The target is a Rossmann fold nucleotide-binding protein-like protein from Caldivirga.

Target sequence: MQVAIAAHSGEYRDEHVKAVKDVIDGLTQCKPTILLGGYWGLMRVVADEAISRGLRVVLILPIENENIEAPKDAVIVRTGMEFRERSVVLVRSSDSLIAIGGAVGTIMEALLAYAMGKPTIVLKGTGFPTDRLELAFPDYVDDRRTSRILYVTNPREAGKLACISSGIQVKEQG

Starting nanobody, numbered sequentially along the chain: QVQLQESGGGLVQAGGSLRLSCAASGNVSSIRNTGWYRQAPGKEREFVAAINRSGSAVYADSVKGRFTISRDNAKNTVYLQMNSLKPEDTAVYYCASNLPTYWGQGTQVTVSS

All structures and outcomes here were computed rather than measured, so the predicted effects on binding may be mistaken.

## Mutant V58L/Y59K

In the nanobody's CDR2, V58 lay against target K160 and I164, while Y59 hydrogen-bonded through its backbone to K160. The double mutant underperformed the starting template in silico. It could not be placed reliably on the target. Leucine may have crowded the contact, or lysine may have been repelled by target K160, but neither mutation was tried alone.

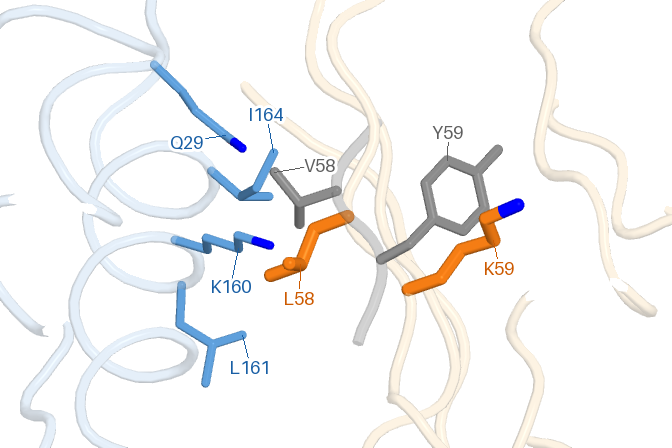
V58L/Y59K near target Q29, K160, L161 and I164, with old side chains gray, new ones orange and target residues blue. In every panel, a dashed line is a polar contact in that particular model; the text follows the consensus of the predictions, so the two can differ.

## Mutant R32L

R32, in CDR1, only grazed target I168. With leucine there, the design performed about as well as the template in silico, and the mutation was not kept. L32 rested on target S166, a small polar residue that probably offered it little hydrophobic surface.

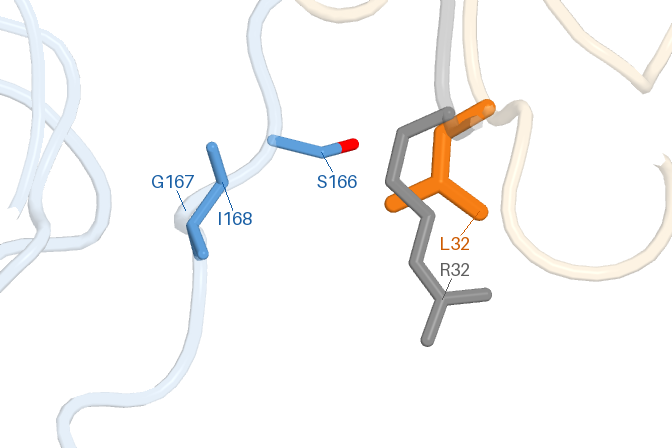
R32L beside target S166, G167 and I168.

## Mutant L99T

The CDR3 residue L99 packed against L161 and S165 on a target helix. Threonine underperformed in silico, and leucine stayed. No dependable pose emerged, but a shorter, more polar side chain would be expected to cover target L161 less well.

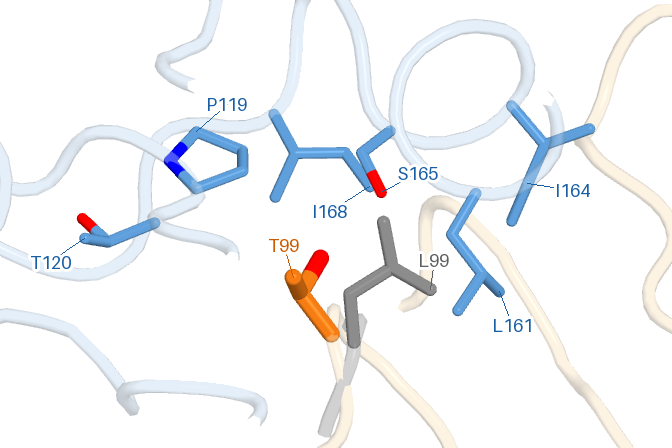
L99T with target P119, L161, I164 and S165.

## Mutant N52I

N52, in CDR2, made only glancing contact with target I164. In silico, the isoleucine mutant underperformed the template. Its position on the target was uncertain. Although a hydrophobic residue might seem a natural partner for I164, the branched side chain may have fitted poorly where a small amide had been.

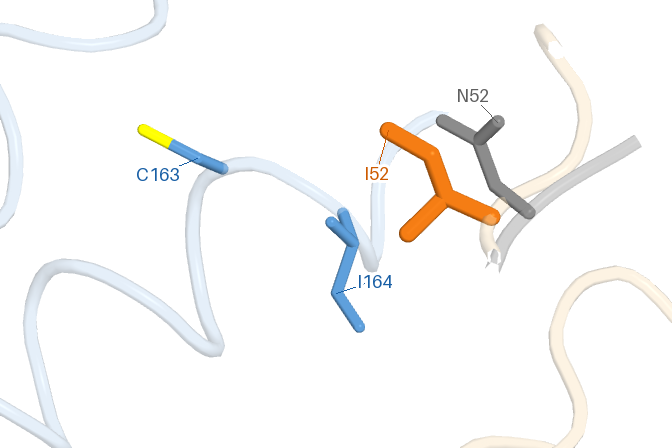
N52I laid onto the template's pose, near target C163 and I164.

## Mutant N52R

The same nanobody asparagine, at the edge of target I164, was next changed to arginine. This mutant underperformed in silico and gave no convincing complex. Since both a hydrophobic and a long, charged replacement had lost ground, the site probably suited something compact and polar, and N52 remained.

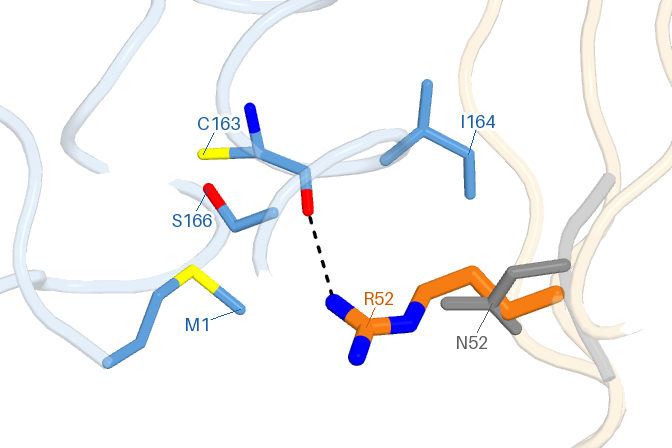
N52R with target M1, C163, I164 and S166.

## Mutant A50Y

The methyl group of A50, in CDR2, sat against target I164. Swapping it for a tyrosine ring gave a design that underperformed in silico. There was no trustworthy pose to inspect, but the ring was likely too large for a spot where the two proteins approached closely.

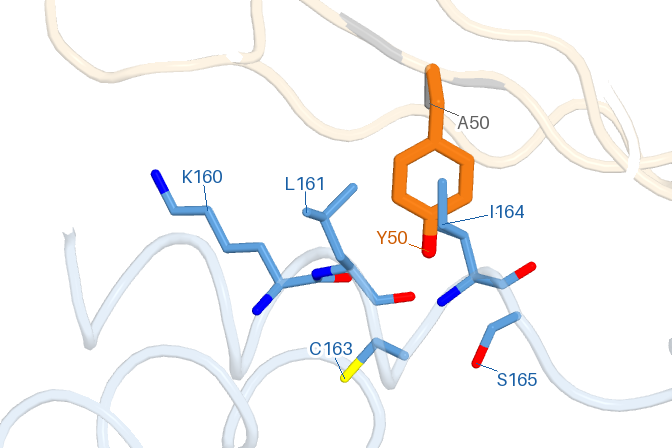
A50Y superimposed on the template's pose, with target K160, L161, I164 and S165.

## Mutant N33K

In CDR1, N33 brushed target I164 and S165. The template outperformed the lysine mutant in silico. With no well-defined complex the cause stayed open, though lysine's length or its positive charge, next to the nanobody's own R32, could have been responsible.

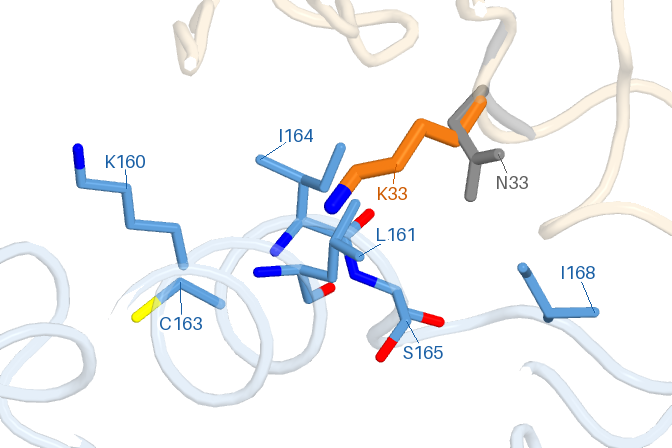
N33K laid onto the template's pose, near target L161, I164, S165 and I168.

## Mutant N98S

N98, in CDR3, made no lasting contact with the target. Shortened to serine, it gave a mutant that underperformed in silico, leaving the starting design as the template. The complex was poorly defined, and target contacts did not explain the loss. The asparagine may have helped shape the loop that presented its neighbor L99.

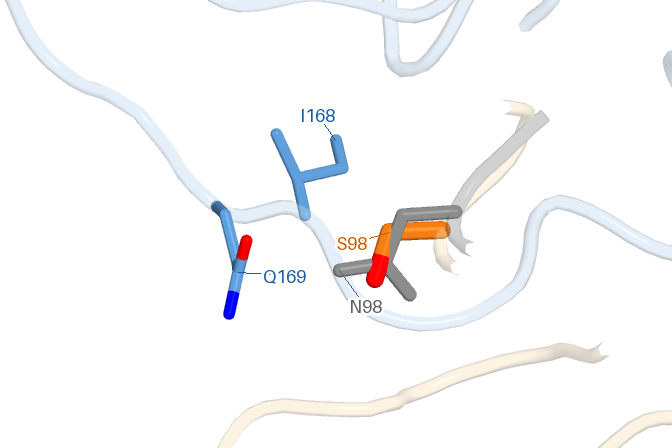
N98S with target I168 and Q169.

## Mutant N33D

Aspartate replaced N33, the CDR1 residue in light contact with target I164 and S165. This mutant outperformed the template in silico and took its place. D33 now packed against target I164, as did nanobody N52. Aspartate keeps asparagine's size and has the opposite charge to lysine, so it may have helped the loops settle, although it formed no salt bridge with the target.

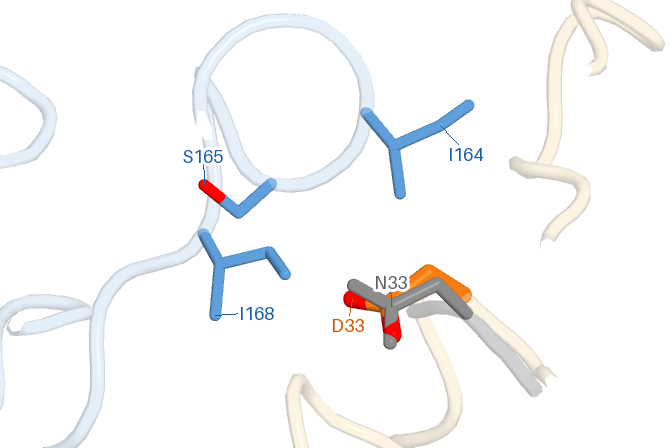
N33D beside target I164, S165 and I168.

## Mutant S30I

S30, in CDR1, had no consistent contact with the target. Isoleucine left performance in silico essentially unchanged and was not adopted. It just reached target I168, presumably burying too little surface to matter.

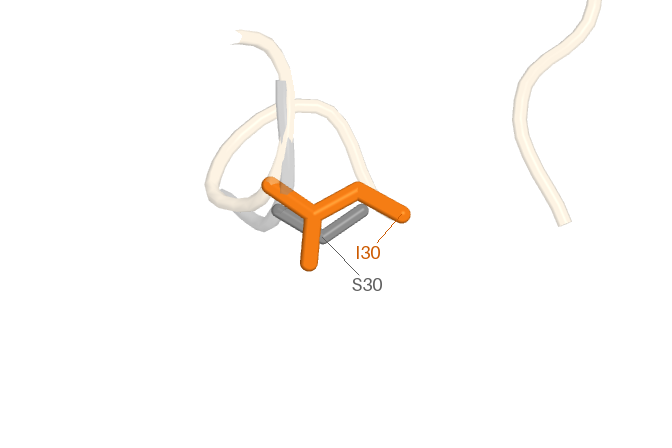
S30I, with no target residue close enough to be drawn.

## Mutant A57K

A57, in CDR2, skimmed target Q29 and I164. The lysine mutant was level with the template in silico, so alanine was retained. K57 made a backbone hydrogen bond to target Q29, and nanobody R45 no longer sat near the like charge of target R148, but nanobody L99 lost its contact with target S165. These changes may have roughly cancelled.

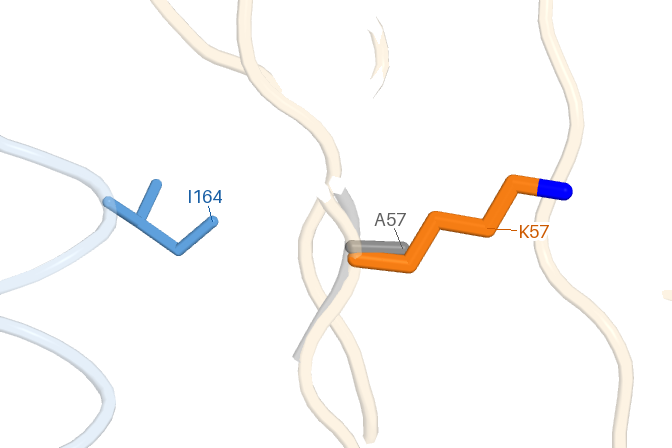
A57K near target I164.

## Mutant T101Y

In CDR3, T101 was linked to target Y140 by a backbone hydrogen bond. Tyrosine outperformed threonine in silico and joined N33D in the template. In place of that bond, Y101 lay against target Y140, R145 and S147. A broad ring probably suited these loop residues because it could cover both an aromatic neighbor and the nonpolar stem of an arginine.

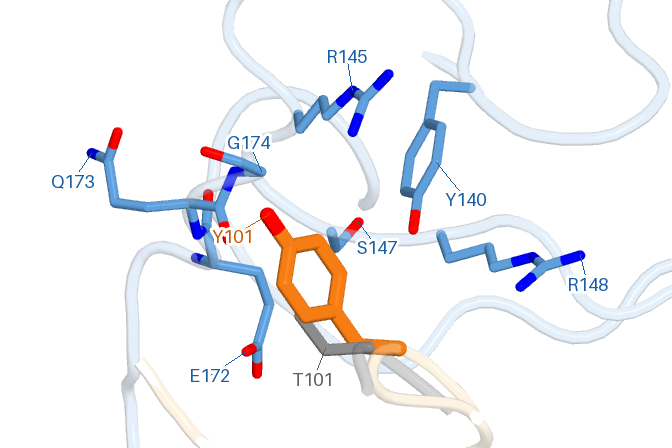
T101Y with target Y140, R145, S147 and R148.

## Mutant L99D

In the current template, nanobody L99 touched target P119, L161 and S165. With aspartate in its place, the design underperformed in silico and was dropped. D99 had no stable contact with the target, and the adjacent P100 came away from target L150. Nanobody D33 also left target I164, touching S165 and hydrogen-bonding to S166 instead. Burying a carboxylate against nonpolar surface is costly, and together with the threonine result this suggested that position 99 needed a sizeable hydrophobic side chain.

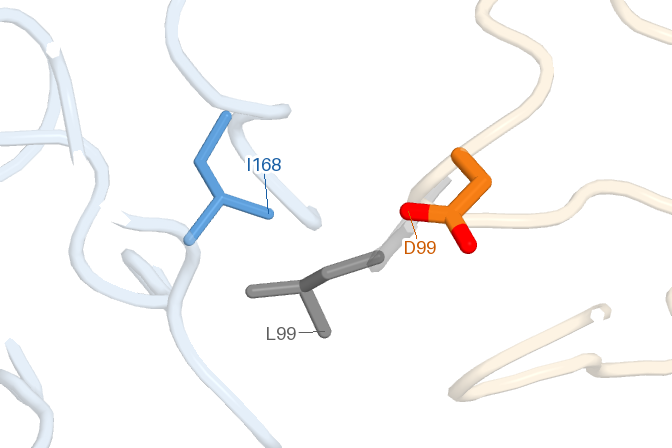
L99D near target I168, with the template laid onto the mutant's pose.

## Mutant P100T

P100, in CDR3, rested on L150 in a target strand. The threonine mutant outperformed the template by a wide margin in silico and replaced it. The backbone of T100 formed a hydrogen bond to target R148. Meanwhile, nanobody R32 traded its contact with target I168 for a hydrogen bond to the backbone of S165. Proline lacks an amide hydrogen and restricts the main chain, so removing it likely let the loop bond to the target, while threonine's methyl group could still offer L150 some nonpolar surface.

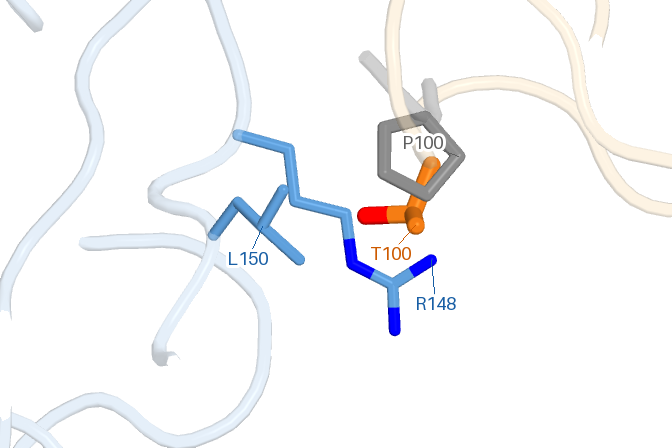
P100T beside target R148 and L150.

## Mutant S54A/S56L

Of these two CDR2 serines, S54 had no regular partner on the target and S56 only just met target I164. In silico the double mutant outperformed the template, and both mutations were carried forward. L56 packed against target C163 and I164, whereas A54 merely grazed I168. Nanobody R32 regained target I168, and nanobody N52 hydrogen-bonded to the backbone of target I164. Leucine's added cover of the helix was a plausible source of the gain, but the two mutations were never separated.

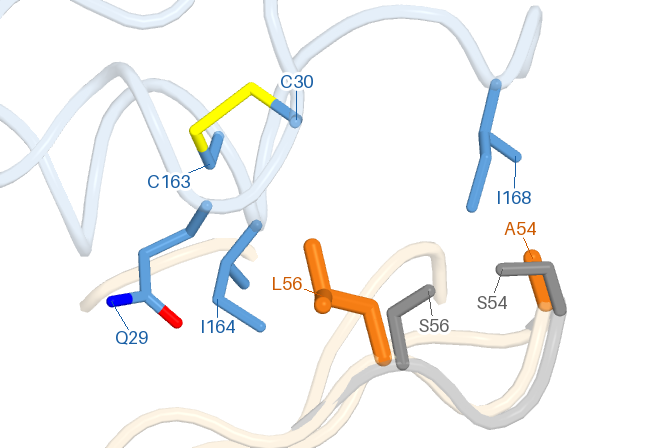
S54A/S56L with target Q29, C30, C163, I164 and I168.

## Mutant Y101S

Y101, in CDR3, lay on target Y140 and S147 and hydrogen-bonded to the backbone of R145. Serine underperformed in silico, so the tyrosine was kept. S101 made only faint contact with target Y140 and R148. With both threonine and serine trailing tyrosine, a hydroxyl alone seemed insufficient without the ring's reach and surface.

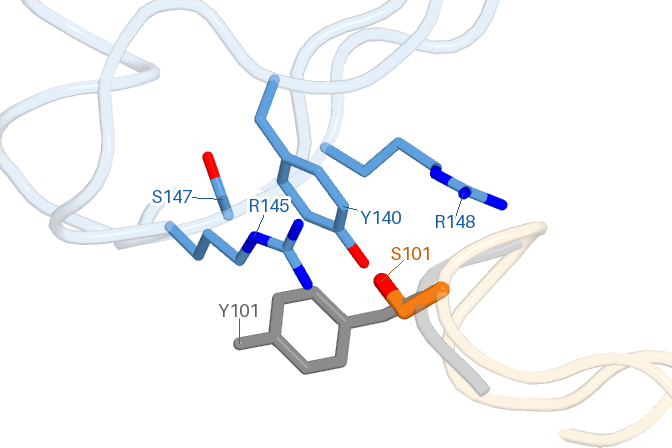
Y101S with target Y140, R145, S147 and R148.

## The final design

The best design carried N33D/S54A/S56L/P100T/T101Y. It far outperformed the starting nanobody in silico, and its interface was predicted with confidence.

Final sequence: QVQLQESGGGLVQAGGSLRLSCAASGNVSSIRDTGWYRQAPGKEREFVAAINRAGLAVYADSVKGRFTISRDNAKNTVYLQMNSLKPEDTAVYYCASNLTYYWGQGTQVTVSS

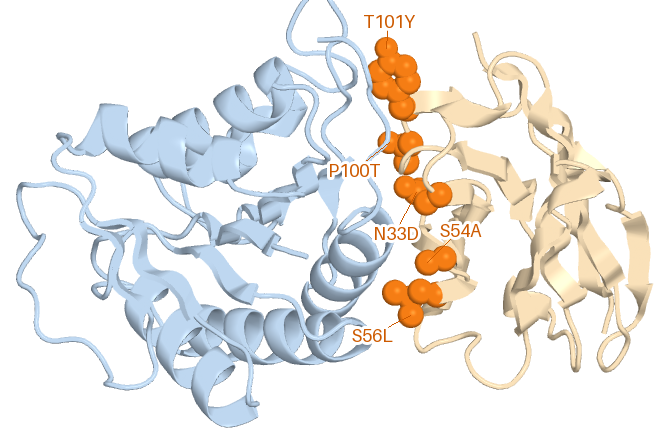
The whole final complex, with the target pale blue, the nanobody pale orange and the side chains that differ from the start as orange spheres.

## What the target wants from a binder

The predictions favored a nanobody that closely surrounded I164 on the target helix. That meant a small A50, compact polar residues in D33 and N52, and aliphatic cover from L56 and V58, though those last two positions were tested only in double mutants. Nanobody R32 and R53 extended the contact onto target I168.

In CDR3, the predictions favored hydrophobic L99 against target I121, L150 and L161, a residue such as threonine at 100 whose backbone could bond to target R148, and aromatic Y101 against target Y140. The framework contributed modelled contacts that were never tested by mutation: F47 lay on target E157 and L161, while E44 formed a salt bridge with target K124, and D61 with target R156 and K160.

The predictions argued against threonine or aspartate at nanobody position 99, proline at 100, a small residue at 101, a large ring at 50, lysine at 33, and isoleucine or arginine at 52. They also favored keeping N98 over serine, despite its lack of a target partner. The mutations tried at the rim, at 30, 32 and 57, made little difference to predicted binding.